# Side-chain swaps in a nanobody directed at a bacterial nucleotidyltransferase domain

The target is a bacterial nucleotidyltransferase domain-containing protein. The site is a mostly helical surface with adjoining loops, where nonpolar side chains lie among charged ones. The binder is a 117-residue nanobody (VHH).

Target sequence: MISDDIREELINGLREILSEKLDSIILYGSFARGDATSESDVDIALIINTSLNDDMRNAFLHWNALMDLKYEKVFSIVDIEREQIDKWGSVLPFYKNVKNEGIVLWKAA

Starting nanobody sequence: QLQLVESGGGLVQAGGSLRLSCTASGSTNMMGWFRQGPGKEREFVAVILVESGNTYYVDSVKGRFTISRDNAKNTLYLQMNSLKSEDTAVYYCAAFFTTLDDSRYYWGKGTRVTVSS

Co-folded model of the target and the binder:
């Protein structure tokens, strides 16, 4: 379980950087299951509508690294194209885990 | 095109302070300062998210440098205190801007900071 303040900052930062390309933000892994420890990574899946260009990917990666430094935590954030999780979501183990364990932190209207 | 104009660099003794400024000609989503020391690659110093105001720093400057922004003047600042010789670098203002069809970094020309002992 992550604090409400950190969760809000994570959501706001991702939305500011990714803007209209962001479909949803999903928490998965040990924090979603409720068995996280103080050493656990915060596992986040981003569902994106289209692929990120180089500048946007760099902006996101730079901010992600700075978030890690700020909170002395690993925010393990992966992006998944919506078409890919729609196509492979019941087949590939990683996508099934995100769908089955995931907690939607934010979703575009 | 977004234009970034830095100022405030100069020569300062170790332990001293400087304040860098960067004025942006338009809207931005994220702004920050990078620096490049002699013979080194350009590195992050500090970043601010424009809407939320959240700030982020690399460990080497944390507690000594403060990034801030004046929204009315569209101006980014970096207050640098307790300067060390290792802070000597050209400091670049950077901004990230996104539109419906484009996302881009913009860079200033840089302002030189020299810290002498």
């Amino acid at each position: 379980m992550i604090s409400d303040d950190i969760r809000e900052e994570l959501i706001n930062g991702l939305r500011e950087i990714l803007s209209e390309k962001l479909d949803s933000i999903i928490l998965y892994g040990s924090f979603a299951r409720g068995d996280a420890t103080s050493e656990s990574d915060v596992d986040i899946a981003l569902i994106i509508n289209t692929s990120l260009n180089d500048d946007m990917r760099n902006a996101f990666l730079h901010w992600n690294a700075l978030m890690d430094l700020k909170y002395e935590k690993v925010f393990s954030i992966v992006d998944i194209e919506r078409e890919q999780i729609d196509k492979w979501g019941s087949v590939l183990p990683f996508y099934k885990n995100v769908k089955n364990e995931g907690i939607v932190l934010w979703k575009a209207a | 095109q977004l234009q970034l104009v830095e100022s405030g660099g100069g020569l300062v003794q170790a332990g001293g302070s400087l304040r860098l400024s960067c004025t942006a000609s338009g809207s931005t989503n994220m702004m920050g300062w990078f620096r490049q020391g002699p013979g080194k690659e350009r590195e992050f110093v500090a970043v601010i998210l424009v809407e939320s105001g959240n700030t982020y720093y690399v460990d080497s400057v944390k507690g000594r440098f403060t990034i801030s922004r004046d929204n009315a003047k569209n101006t980014l600042y970096l207050q640098m205190n307790s300067l060390k010789s290792e802070d000597t670098a050209v400091y670049y203002c950077a901004a990230f801007f996104t539109t419906l069809d484009d996302s881009r970094y913009y860079w200033g020309k840089g302002t030189r900071v020299t810290v002498s002992s």

All structures are computer models, and the effects on binding are predicted from them rather than measured. Residues are numbered sequentially along each chain, with no antibody numbering scheme.

The site spans two stretches of the target, E9 to K21 and N53 to K70. Each design is made from, and compared with, the best design so far, called the parent.

## The target's helical face and its borders

The first design carries Y56R. Binder Y56 hydrogen-bonds to target E9 and W63, and rests against these and L66, M67 and K70. Predicted affinity following Y56R turns out far lower, and the starting design remains the parent. The variant cannot be placed reliably on the target. A flexible, charged arginine is probably a poor substitute for an aromatic ring on this largely nonpolar patch.

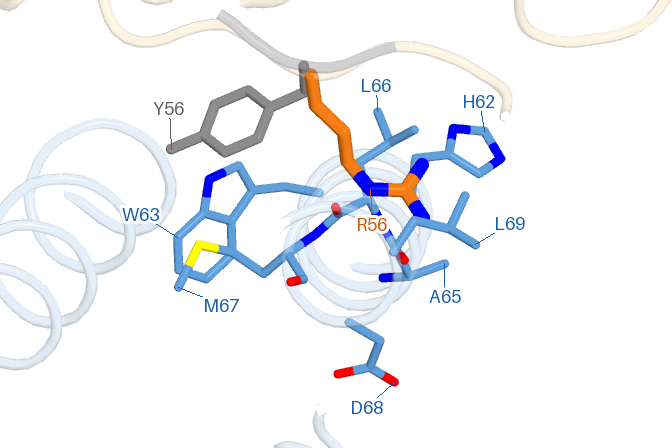
Y56R laid onto the parent's pose, with the old side chain gray, the new one orange, and target residues including W63, L66 and M67 blue. These views use one predicted model apiece and draw its polar contacts as dashes; the description keeps to bonds found in a majority of the models.

E51L changes a binder glutamate that lies against target E16 and makes a backbone hydrogen bond to it. With E51L in place, the target is predicted to be engaged better than by the parent, and the swap is carried forward. Leucine keeps both the hydrogen bond and the packing. The gain plausibly comes from replacing a negative charge, held close to that of target E16, with a nonpolar group that can lie along the glutamate's carbon chain.

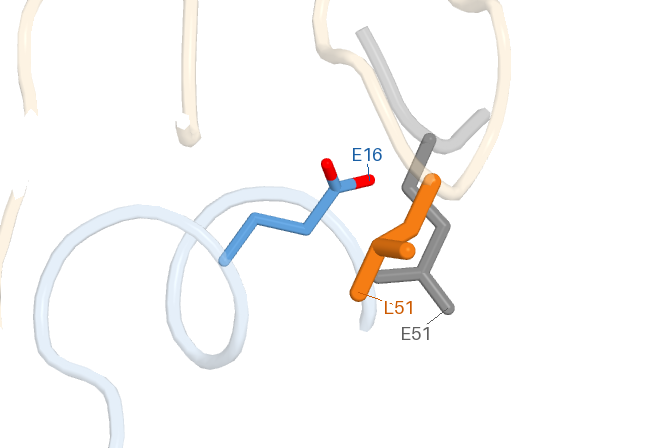
E51L beside target E16.

T98A shortens a binder residue that only grazes target E16, I17, S19 and M56. There is reason to expect that T98A makes binding stronger, so this design becomes the parent. Alanine remains in light contact with target I17, S19 and M56. Elsewhere, binder S103 gains a hydrogen bond to target N53, while binder Y56 loses its packing against target E9. The smaller side chain may let the loop settle differently.

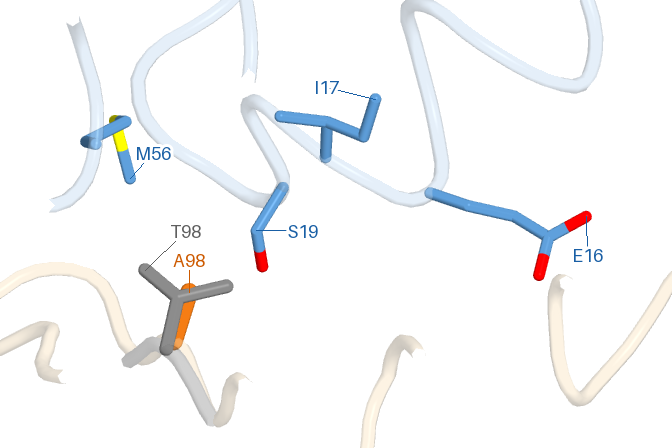
T98A with target E16, I17, S19 and M56.

The next design combines S52G/F96M/L100I. In the parent, S52 hydrogen-bonds to target E16, F96 covers target I17, D55, M56 and A59, and L100 leans on target E20. Versus the parent, this variant is predicted to be much the weaker binder and is set aside. Modelling yields no dependable arrangement of the complex. Losing the serine hydroxyl, losing the aromatic ring or reshaping residue 100 could each contribute.

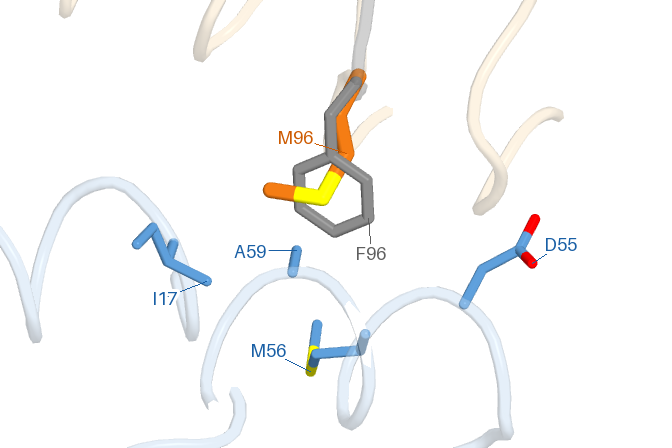
F96M laid onto the parent's pose, with target I17, D55, M56 and A59.

F97R alters a binder residue that has no sustained contact with the target. For predicted binding, F97R is beneficial, and it joins E51L and T98A in the parent. Arginine makes no sustained contact either, and the hydrogen bond that binder S103 gained to target N53 disappears. The contacts do not explain the improvement.

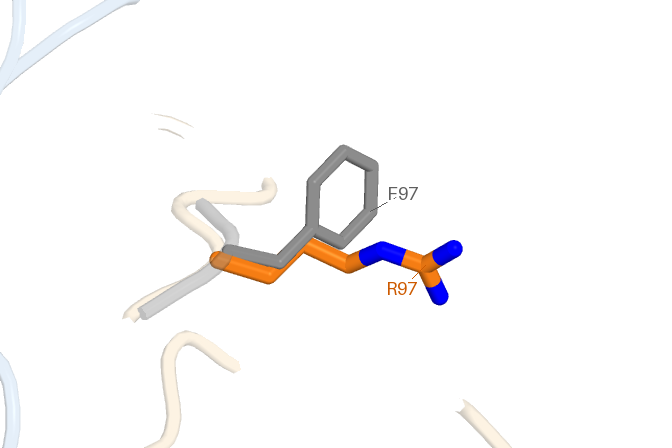
F97R, with no target residue near enough to be drawn.

## Around target E16 and L66

L51H replaces the binder leucine that sits against target E16 and makes a backbone hydrogen bond to it. The L51H variant's computed binding falls far short of the parent's, so leucine stays. Histidine preserves both interactions, but binder L49 no longer rests on target E16. A rigid, more polar ring may fit less well here and disturb its neighbor.

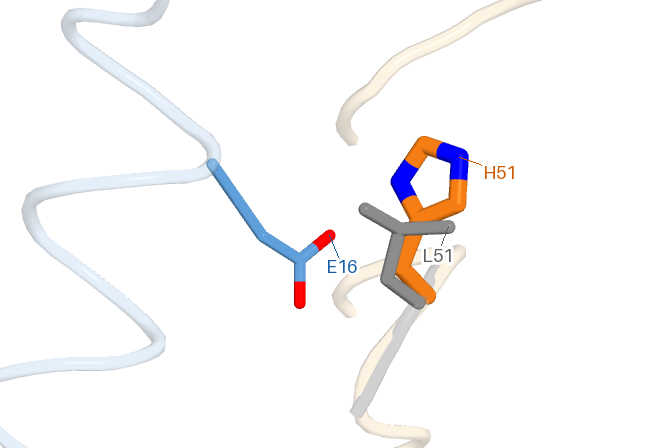
L51H beside target E16.

V47W enlarges a binder framework residue that, in the current parent, just brushes target L66. Modelled affinity following V47W is much lower, and valine is retained. Tryptophan does make fuller contact with target L66, so the contacts alone do not account for the loss. Its bulk may be hard to accommodate between the framework and the helix.

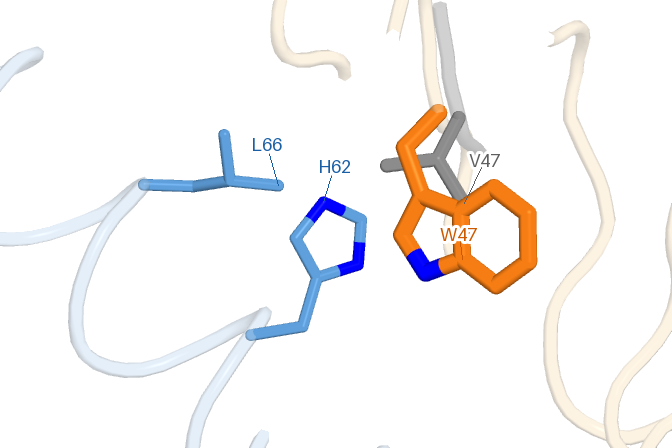
V47W with target H62 and L66.

L49F puts an aromatic ring in place of a binder leucine that lies against target E16. With L49F in place, the target is expected to be engaged far less well than by the parent, and the swap is dropped. Phenylalanine reaches target I17 and W63 as well as E16. One possible reading is that the larger ring crowds a space that suits leucine, since touching more residues need not mean fitting them better.

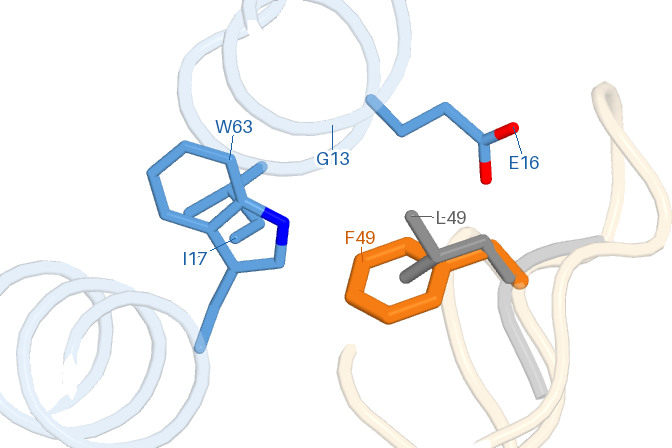
L49F among target G13, E16, I17 and W63.

## Across both target helices

N54S/T55D/F96Y changes three binder positions. N54 rests on target E9, T55 is in marginal contact with target K70, and F96 lies over target I17, D55, M56 and A59. There is reason to expect stronger binding from this combination, and all three swaps pass into the parent.

Binder S54 still rests on target E9, and binder D55 makes a backbone hydrogen bond to target K70, whose positive charge may also suit an aspartate. Binder Y96 stays against target I17, M56 and A59, gives up packing against target D55, and adds a hydrogen bond to the backbone of target I17. Tyrosine can offer such a bond while keeping the ring, but this design does not isolate any one swap.

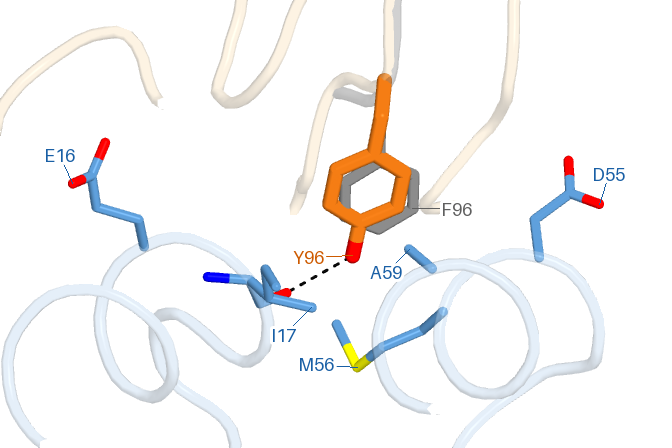
F96Y with target E16, I17, D55, M56 and A59.

V47W is next made in the new parent, where binder V47 still only skims target L66. Versus this parent, the variant is predicted to be by far the weaker binder and is not kept. Tryptophan lies against target H62 and L66, and binder M30 gains contact with target I17. The same result in two backgrounds suggests that the position has too little room for so large a residue.

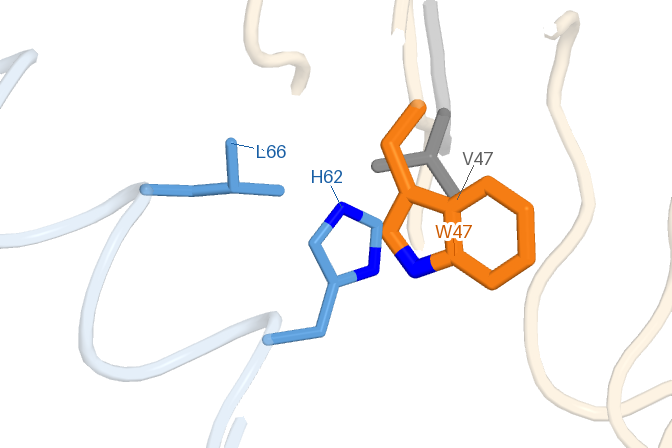
V47W beside target H62 and L66.

In V50Y/Y56M/R104N, the swaps are spread across the interface. Binder V50 makes a backbone hydrogen bond to target E16, and binder R104 lightly touches target D55. Binder Y56 hydrogen-bonds to target E9 and W63 and lies against W63, L66, M67 and K70. For computed binding, the combination is strongly detrimental, and the parent stands. The variant's position on the target is uncertain. Loss of the tyrosine is a plausible cause, given Y56R, although the other swaps may share responsibility.

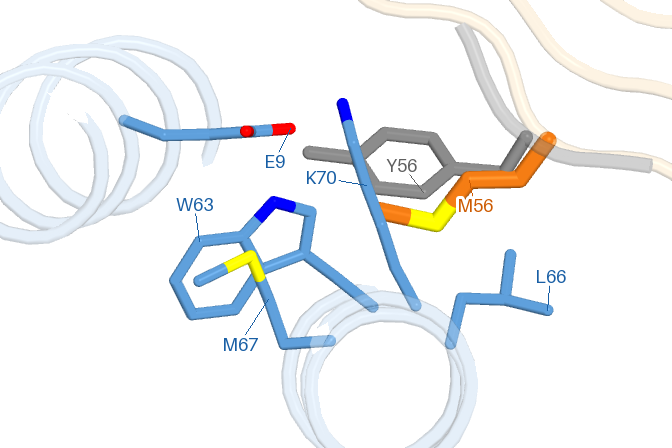
Y56M with target E9, W63, L66, M67 and K70.

## The acidic residues D55, E9 and E16 of the target

Y105I replaces a binder tyrosine that rests on target D55 and A59 and makes a backbone hydrogen bond to that aspartate. The Y105I variant's predicted binding roughly parallels the parent's, and tyrosine is kept. Isoleucine holds the hydrogen bond and the packing with target D55 but loses the packing with A59. An aromatic ring appears to be dispensable here.

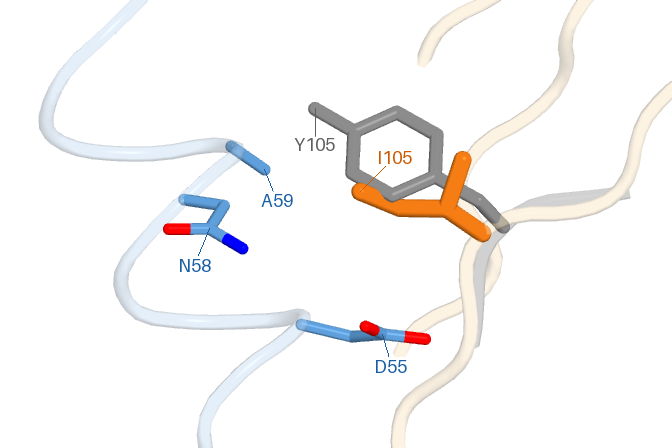
Y105I with target D55, N58 and A59.

S54N restores the starting residue at a binder position where serine lies against target E9. Predicted affinity following S54N turns out essentially unchanged, and the parent keeps serine. Asparagine makes the same contact. The earlier gain from N54S/T55D/F96Y therefore probably comes from T55D, F96Y or both.

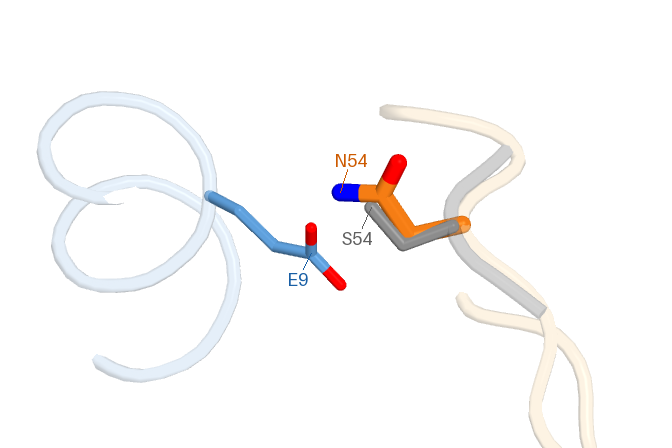
S54N beside target E9.

L51R introduces a positive charge where binder L51 meets target E16 through packing and a backbone hydrogen bond. With L51R in place, modelled engagement of the target is worse than with the parent, which stays as it is. Arginine keeps both interactions but shows no salt bridge to the glutamate. Leucine thus ranks above glutamate, histidine and arginine, which suggests that nonpolar packing matters more at this position than opposite charge.

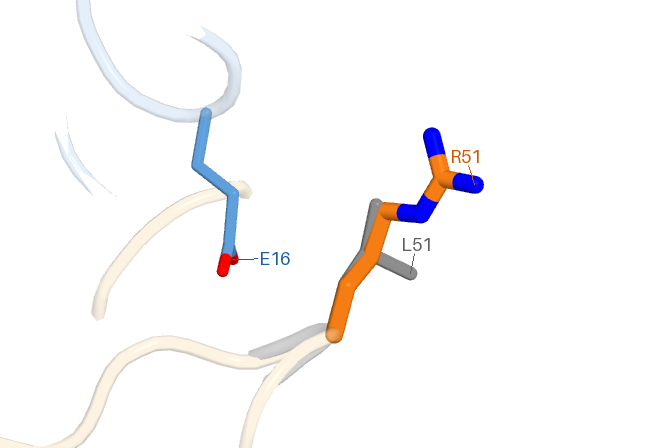
L51R beside target E16.

## The target surfaces beneath the binder's tyrosines

Y96V changes the binder tyrosine that covers target I17, M56 and A59 and hydrogen-bonds to the I17 backbone. There is reason to expect that Y96V makes binding much weaker, and it is not adopted. No well-defined complex emerges. Valine has no hydroxyl and is probably too short to span the two helices as phenylalanine and tyrosine do. The result is also consistent with that of the design containing F96M.

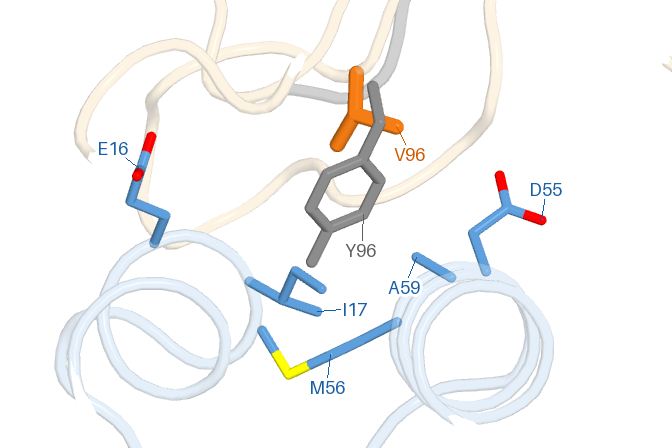
Y96V laid onto the parent's pose, with target E16, I17, D55, M56 and A59.

Y56A/R104Y/Y105F alters both ends of the target's longer helical contact. Binder Y56 engages target E9, W63, L66, M67 and K70, while binder R104 grazes target D55. Binder Y105 has its backbone hydrogen bond to target D55 and rests on that residue and A59. Versus the parent, this variant is predicted to bind far more weakly and is discarded. It has no trustworthy placement from which to read contacts. Removal of the ring at binder position 56 is the likeliest cause, since position 105 tolerates isoleucine, but the swaps are not tested separately.

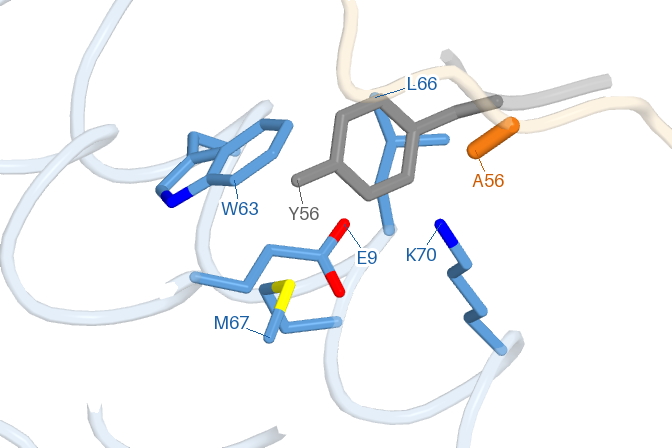
Y56A with target E9, W63, L66, M67 and K70.

Y105A reduces to a methyl group the binder side chain that lies on target D55 and A59. For predicted binding, Y105A is highly detrimental, and the parent is retained. Alanine keeps the backbone hydrogen bond to target D55 but packs against neither residue, while binder L49 gains contact with target W63. Set beside Y105I, this suggests that the position needs enough bulk to lie against target D55, and that the backbone bond alone is insufficient.

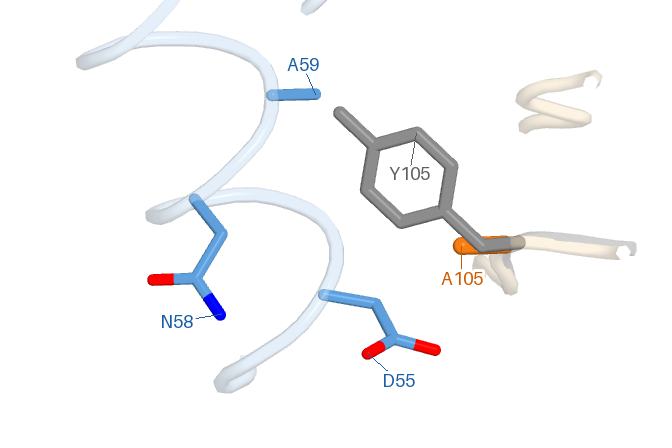
Y105A with target D55, N58 and A59.

## The interface as a whole

The best design of the series carries E51L/N54S/T55D/F96Y/F97R/T98A. Its predicted binding is far better than that of the starting design, and its interface is modelled with confidence.

Final nanobody sequence: QLQLVESGGGLVQAGGSLRLSCTASGSTNMMGWFRQGPGKEREFVAVILVLSGSDYYVDSVKGRFTISRDNAKNTLYLQMNSLKSEDTAVYYCAAYRATLDDSRYYWGKGTRVTVSS

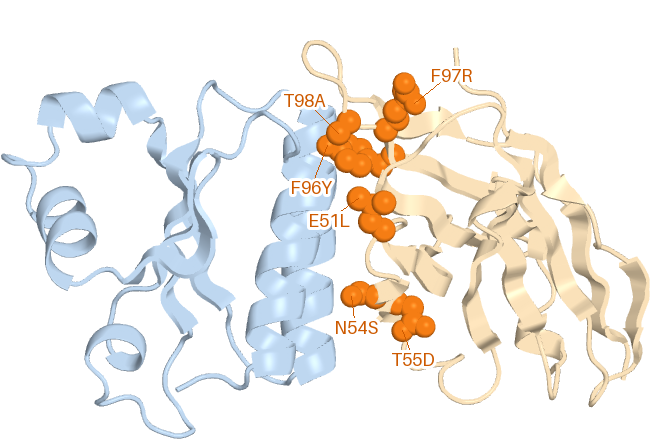
The whole final complex, with the target pale blue, the binder pale orange, and side chains that differ from the start shown as orange spheres.

The predictions favor a binder with aromatic anchors at positions 56 and 96. Tyrosine at 56 covers target W63, L66, M67 and K70 and hydrogen-bonds to E9 and W63. Tyrosine at 96 bridges target I17, M56 and A59, with a hydrogen bond to the I17 backbone. Every design lacking either ring ranks far below its parent. Binder position 105 needs a substantial side chain against target D55, and tyrosine and isoleucine serve about equally.

Around target E16, the models favor leucines at binder positions 49 and 51, alongside hydrogen bonds from binder N29 and residues 50 to 52. They also prefer alanine to threonine at binder position 98 and, for reasons the contacts leave open, arginine to phenylalanine at 97. Binder position 54 accepts serine or asparagine. Aspartate at binder position 55 is compatible with target K70, though its own contribution is unresolved.

The predictions argue against charged residues or histidine at binder position 51, alanine at 105, and enlargement to tryptophan at 47 or phenylalanine at 49, even though those larger rings touch more of the target.